# Mutations at the interface of a minibinder and a GntR-type domain

The target is a bacterial HTH gntR-type domain-containing protein, and the sequence used here may represent a single domain of it.

Target sequence: MKFDETKPIYLQIKEEIENAIISGALKEDEVIPSIRVLAQQYKLNPQTVSNAVSELLNEGYLYKKRGIGMFVQSGSKQKLKKRRSEEFRQKDLKKVILKSRSLGIERDDLIEIIDSLYLKEY

Starting design, a minibinder of 72 residues: SSEDDIEQIETLIEILEDIRRRWREVKRKARENADDPELVEEYADQLEELRNDYRWVSYMLRRAIRRLRENQ

In silico complex, binder last:
């Protein structure tokens, strides 16, 4: 995994775990890997991974079960997808559309691109 | 890239070996302390954690191998 030097590493690990929940690699009501294994996999200090996991726990995306481990909270996938979609729309999508306008790409041309891409199988 | 996928595969294999070593160690401790119900329960919990870790790392390994094949 390559980390973005402009962001704190613990936030990037938090996002990686969130991505795994969204993609289904970590299923709802399934246990997540231990802090030790996550730290080994990403080659990070266990404290950094623990901080990321603790934030997800506090935000209600994970829950703890009697010393067995941490599990993905039911509903987390949809909540995360909804939050990420809103963040993407407000941040990245808005920026790209405004840039397209500045480059002279017409509204109808953008709509045709959208229609074409939504019809294609990816 | 292919180099990133190979590095990830190597790391995941090392983690699987570490999990296997820890599994053997916890099994040994469980046998040595079979008369202590609290320790037996603690070792059972540790084995369950290792089992879950093994499942996850195995999944990640298969995914990394698939990605490497797709980039060939």
């Amino acid at each position: 995994m390559k980390f973005d030097e402009t962001k704190p590493i613990y936030l990037q690990i938090k996002e990686e775990i969130e991505n795994a929940i969204i993609s289904g690699a970590l299923k709802e009501d399934e246990v997540i890997p231990s802090i030790r294994v996550l730290a080994q996999q990403y080659k990070l200090n266990p404290q950094t991974v623990s901080n990321a996991v603790s934030e997800l726990l506090n935000e209600g995306y994970l829950y703890k079960k009697r010393g067995i481990g941490m599990f993905v909270q039911s509903g987390s996938k949809q909540k995360l997808k909804k939050r990420r979609s809103e963040e993407f729309r407000q941040k990245d999508l808005k920026k790209v559309i405004l840039k397209s306008r500045s480059l002279g790409i017409e509204r109808d041309d953008l709509i045709e691109i959208i229609d074409s891409l939504y019809l294609k199988e990816y | 890239s292919s180099e990133d996928d190979i590095e990830q595969i190597e790391t995941l294999i090392e983690i699987l070996e570490d999990i296997r070593r820890r599994w053997r160690e916890v099994k040994r401790k469980a046998r040595e302390n079979a008369d202590d119900p609290e320790l037996v329960e603690e070792y059972a919990d540790q084995l369950e954690e290792l089992r879950n870790d093994y499942r996850w790392v195995s999944y990640m390994l298969r995914r990394a191998i698939r990605r490497l094949r797709e980039n060939q």

The site on the target centres on a loop, E30 to S34, and the following helix, which carries R36, V37, Q40 and Q41. Initially, helix 1 of the binder lies against this target helix, while helix 2 runs along the loop and reaches target A25 and L26. All structures and binding outcomes described here are computed rather than measured. Each step mutates the running best and is compared with it.

## Helix 2 at the target loop and Q41

Step 1 changes E to Q at position 49 and M to Q at position 60, and predicted affinity increases. Binder Q49 keeps the contact that E49 makes with target S34 and adds a hydrogen bond to the backbone of I32. Binder M60 only grazes target Q41, whereas Q60 rests against it and forms a hydrogen bond. Elsewhere, binder R55 gains a salt bridge to target E30, and binder D53 loses one to R36. Amides can both donate and accept hydrogen bonds, which may suit these polar partners, although neither mutation is tested alone. Both are carried forward.

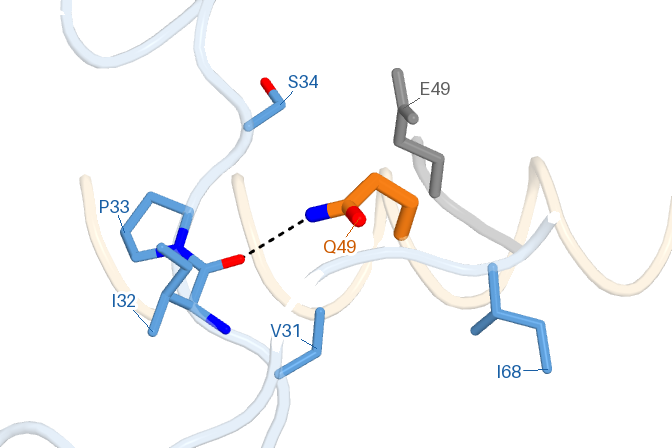
E to Q at position 49 beside target I32 and S34, with the old side chain gray, the new one orange and target residues blue. Only one of the repeated predictions is pictured each time, with dashes for its possible hydrogen bonds; the text counts only contacts that most of the models share.

## Toward the ends of the binder chain

Step 2, Q to I at position 8 with L to S at position 12, is predicted to be damaging. Either residue at position 8 only brushes target M1. Binder L12 packs against target Q41, which the shorter serine hardly reaches. Lost packing may contribute, but its effect cannot be separated from that of the new isoleucine. Neither mutation is kept.

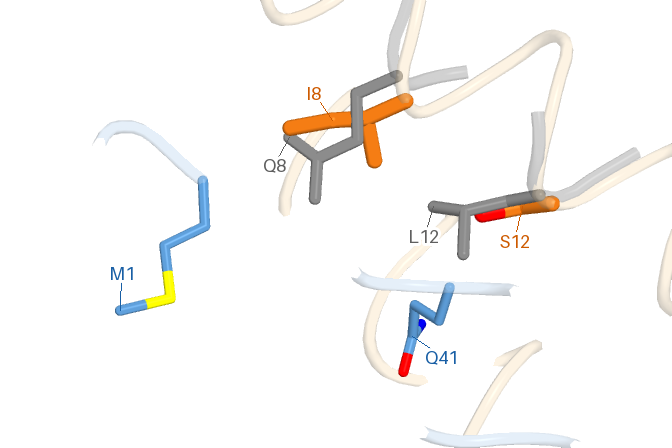
Q to I at position 8 and L to S at position 12, with target M1 and Q41.

In step 3, E to A at position 70 is predicted to be tolerated. Neither side chain has a lasting target contact from this end of helix 2. Binder I19 picks up a contact with target V37 without evident benefit, and the running best stands.

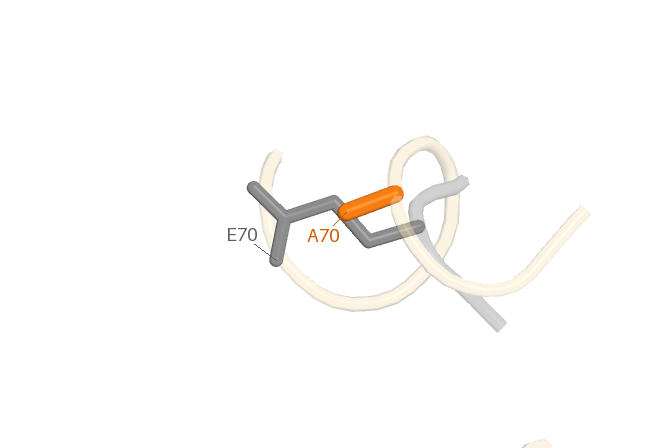
E to A at position 70, with no target residue near enough to draw.

## The face against the target helix

Step 4 changes I to Y at position 15, and predicted affinity falls sharply. Binder I15 sits against target Q40 and Q41, whereas the mutant cannot be placed reliably on the target. The aromatic ring may be too bulky to fit between the helices. I15 is retained.

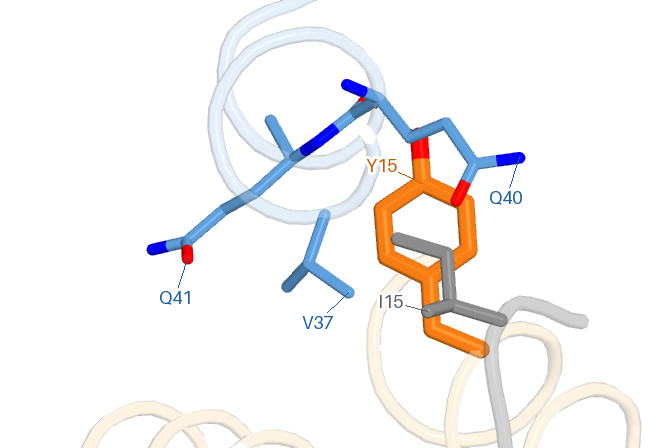
I to Y at position 15, with target V37, Q40 and Q41.

With D to A at position 18, the design in step 5 is predicted to bind worse. Binder D18 forms a salt bridge with target R36, while alanine makes no stable contact, and binder R22 also stops packing against R36. The carboxylate plausibly helps by offsetting the charge of these neighbouring arginines. The mutation is discarded.

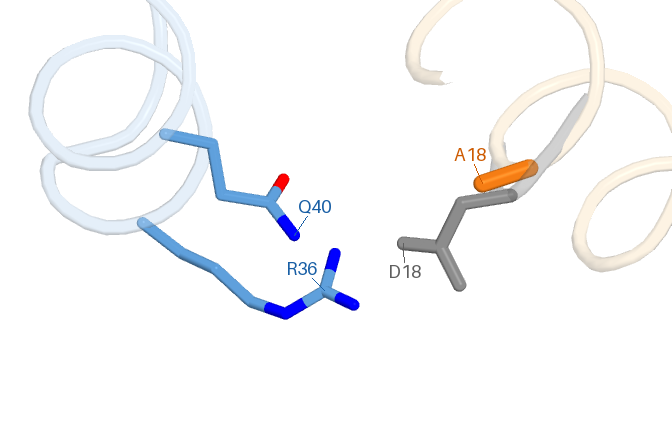
D to A at position 18, with target R36 and Q40.

Step 6 combines D to Y at position 4 with I to E at position 15, and predicted affinity decreases greatly. In the running best, binder D4 only skims target K2, while I15 lies against target Q40 and Q41. No dependable model of the mutant complex emerges. Placing a charge at a packed hydrophobic position is a likely cause, though Y4 may contribute. Both mutations are dropped.

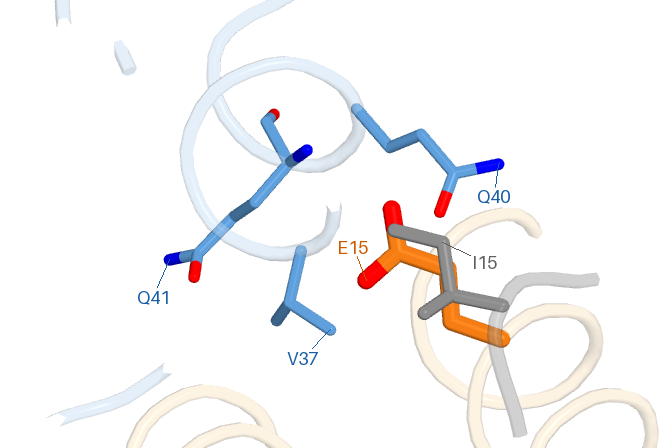
I to E at position 15, with target V37, Q40 and Q41.

In step 7, D to E at position 4 and R to Y at position 22 are together predicted to be damaging. Binder E4 makes fuller contact with target K2 than D4 does. Y22 preserves packing against target R36 and removes the nearby like charge, but binder D18 loses its salt bridge to that arginine. This loss may outweigh the apparent gains in this design, although the cause is not isolated. The running best is unchanged.

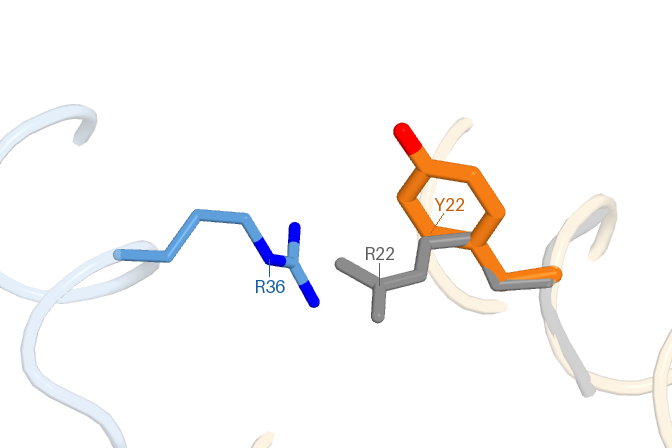
R to Y at position 22, beside target R36.

## The middle of helix 2 and the target loop

Step 8, D to V at position 53, gives a design predicted to bind far worse. Binder D53 hydrogen-bonds to both the backbone and side chain of target S34 and contacts V37. With valine, no convincing binding arrangement is found. Its nonpolar side chain cannot form those bonds, which suggests that the aspartate anchors helix 2 to the loop. D53 stays.

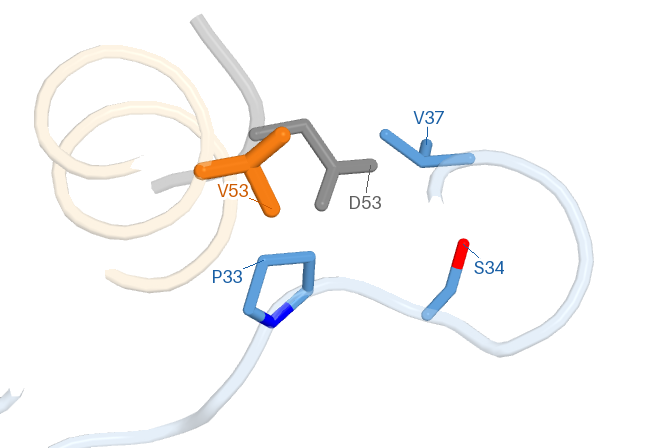
D to V at position 53, with target P33, S34 and V37.

Step 9 changes N to G at position 52, and predicted affinity rises substantially. Binder N52 leans on target V31, which glycine scarcely meets. New packing appears elsewhere: binder I15 with target V37, binder D45 with target I68, and binder E48 with target F71. Glycine usually destabilizes a helix, but removing the side chain may let helix 2 settle closer and reach the target strands. This design becomes the running best, and its model again includes the salt bridge from binder D53 to target R36.

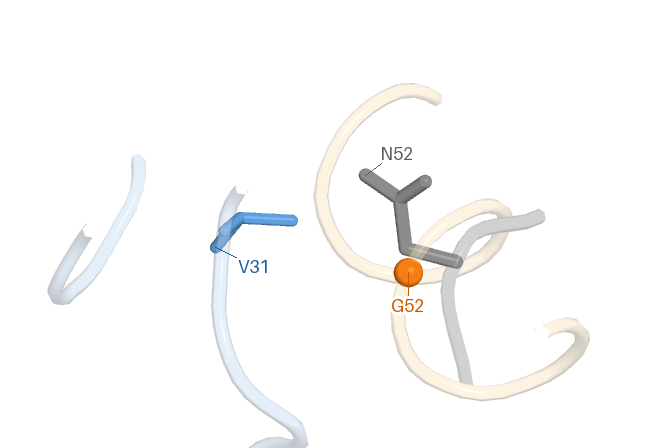
N to G at position 52, beside target V31.

## Helix 1 and the interface margins

In step 10, I to V at position 15 leaves predicted affinity about the same. Binder I15 contacts target V37, Q40 and Q41, but valine retains only Q40. Binder T11 and I19 gain contacts with target Q41 and V37, respectively, perhaps compensating for the smaller side chain, while binder D53 loses its salt bridge to R36. The mutation is not adopted.

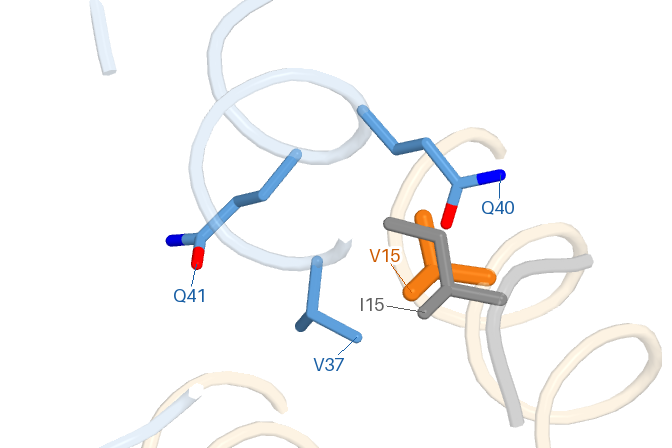
I to V at position 15, with target V37, Q40 and Q41.

Step 11 pairs I to V at position 15 with I to V at position 19 and is predicted to be tolerated. Binder V15 keeps target V37 and Q40 but gives up Q41, and position 19 remains at the fringe of V37. Binder T11 gains packing with Q41 and D18 a hydrogen bond to Q40, while D53 loses its bridge to R36. A slightly smaller aliphatic residue thus appears to fit at position 15. The running best keeps both isoleucines.

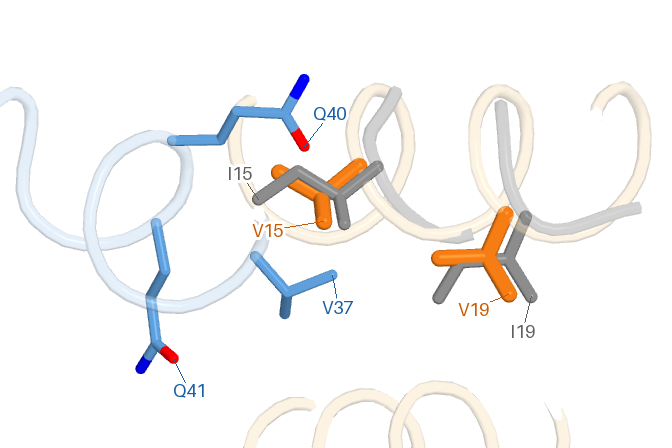
I to V at positions 15 and 19, with target V37, Q40 and Q41.

Step 12 introduces D to E at position 4 and V to Q at position 40, with little change in predicted affinity. Neither position, on helices 1 and 2 respectively, engages the target consistently before or after mutation, which probably explains the result. Neither change is carried forward.

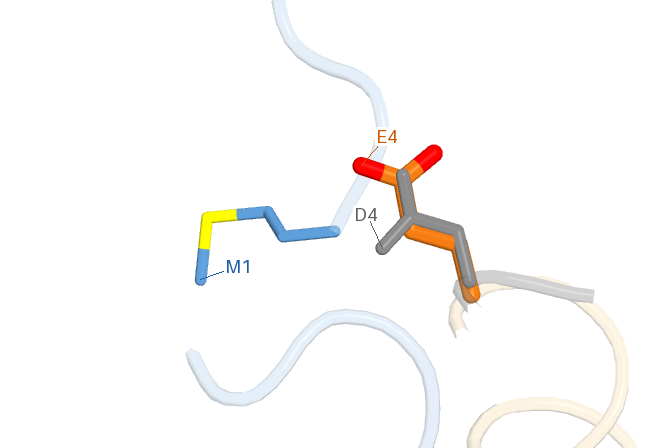
D to E at position 4, with target M1.

E to A at position 14, in step 13, is predicted to be tolerated. Although adjacent to binder I15, neither glutamate nor alanine holds a contact with the target. The running best remains as it is.

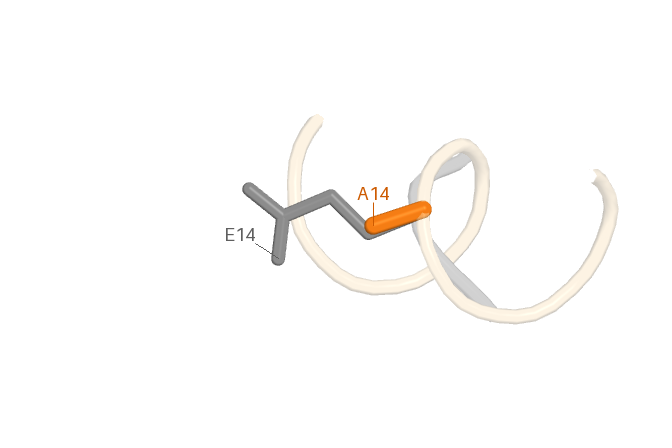
E to A at position 14, with no target residue close enough to show.

Step 14 changes L to A at position 12 and R to Y at position 22, and predicted affinity is essentially unchanged. Alanine gives up the leucine's contact with target Q41. Binder Y22 packs against target R36 as arginine does, but replaces a like charge with a hydrogen bond. Binder D18 and D53 lose their salt bridges to R36, and Q60 its hydrogen bond to Q41. Gains and losses may cancel, but the contrast with step 7 is unresolved because both the running best and the accompanying mutation differ. The pair is not kept.

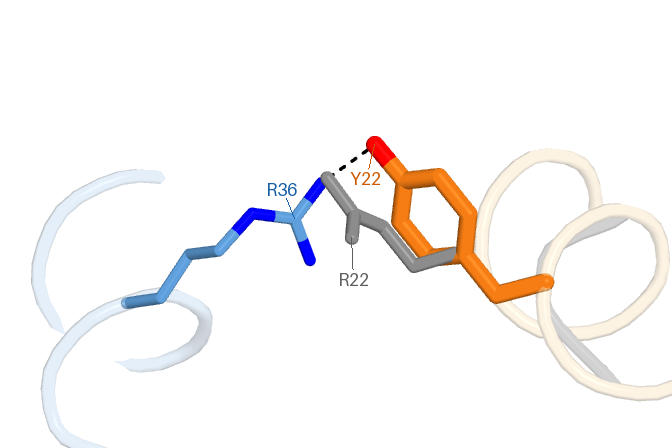
R to Y at position 22, with target R36.

## Helix 2 across the target loops and strands

Step 15, E to N at position 48 with G to R at position 52, is predicted to be severely damaging. Binder E48 lies against target I68 and F71, whereas N48 merely grazes V31. Binder R52, unlike glycine, packs against target L26, V31, I32 and P33 and hydrogen-bonds to the backbone of A25. Binder Q8 also gains a hydrogen bond to the backbone of target M1, but binder D45 loses I68 and D53 its bridge to R36. Bulk at position 52 may lift helix 2 off the strands, consistent with step 9, although N48 could share responsibility. Both mutations are rejected.

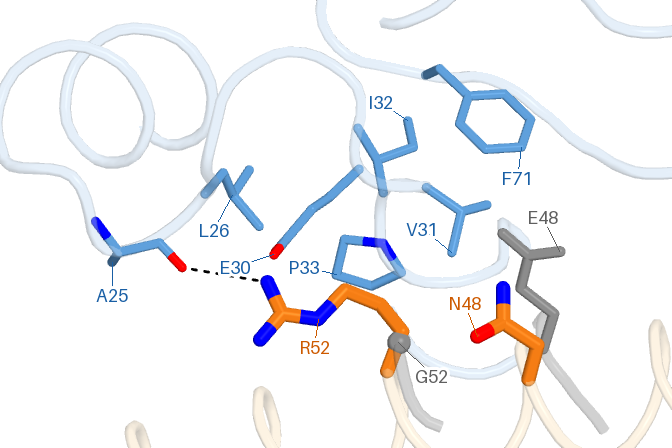
E to N at position 48 and G to R at position 52, with target A25, L26, V31, I32, P33 and F71.

Step 16 changes Q to E at position 49 and R to W at position 55, and predicted affinity decreases. Binder E49 keeps target S34 and adds I68, but loses the hydrogen bond to the I32 backbone. Binder W55 rests on target A25 in place of the arginine's salt bridge to E30. The new packing apparently does not make up for the lost polar interactions, though the share of each is unknown. Q49 and R55 are retained.

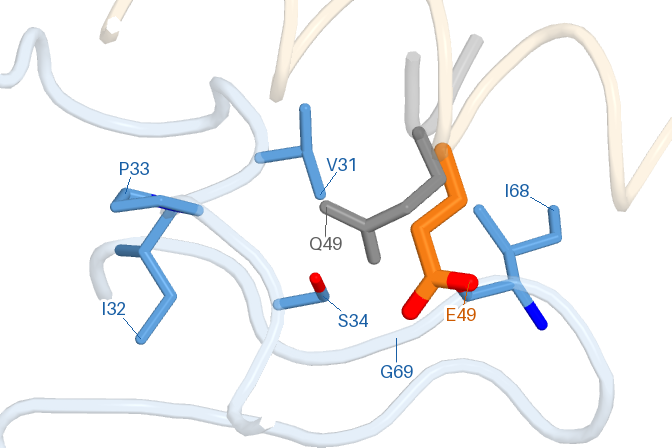
Q to E at position 49, with target I32, S34 and I68.

## The whole interface

The best design overall comes from step 9 and carries E to Q at position 49, N to G at position 52 and M to Q at position 60. It is predicted to bind far better than the starting design, and its interface is modelled with confidence.

Final design: SSEDDIEQIETLIEILEDIRRRWREVKRKARENADDPELVEEYADQLEQLRGDYRWVSYQLRRAIRRLRENQ

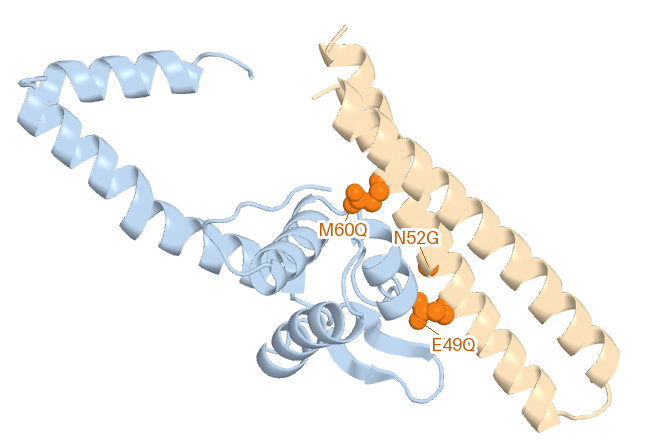
The final complex, with the target pale blue, the binder pale orange and side chains that differ from the start as orange spheres.

On binder helix 2, the predictions favor aspartate at position 53 to hydrogen-bond with target S34, and glycine at 52, which appears to let binder D45 and E48 reach target I68 and F71. Glutamines at 49 and 60 are favored as a pair, bonding to the target I32 backbone and Q41. Binder R55 and R63 supply positive charge for target E30 and E16, while the aromatic W56 covers target A20, L26, P33 and L38, and Y59 meets A25. The roles of W56, Y59 and R63 rest on modelled contacts alone.

On helix 1, the predictions favor isoleucine or valine at position 15 against the target helix and an acidic residue at 18 facing target R36, while peripheral positions 14, 40 and 70 accept the substitutions tried. They argue against an aromatic or charged residue at 15, removal of the carboxylate at 18 or 53, bulk at 52, and trading the polar interactions at 49 and 55 for packing.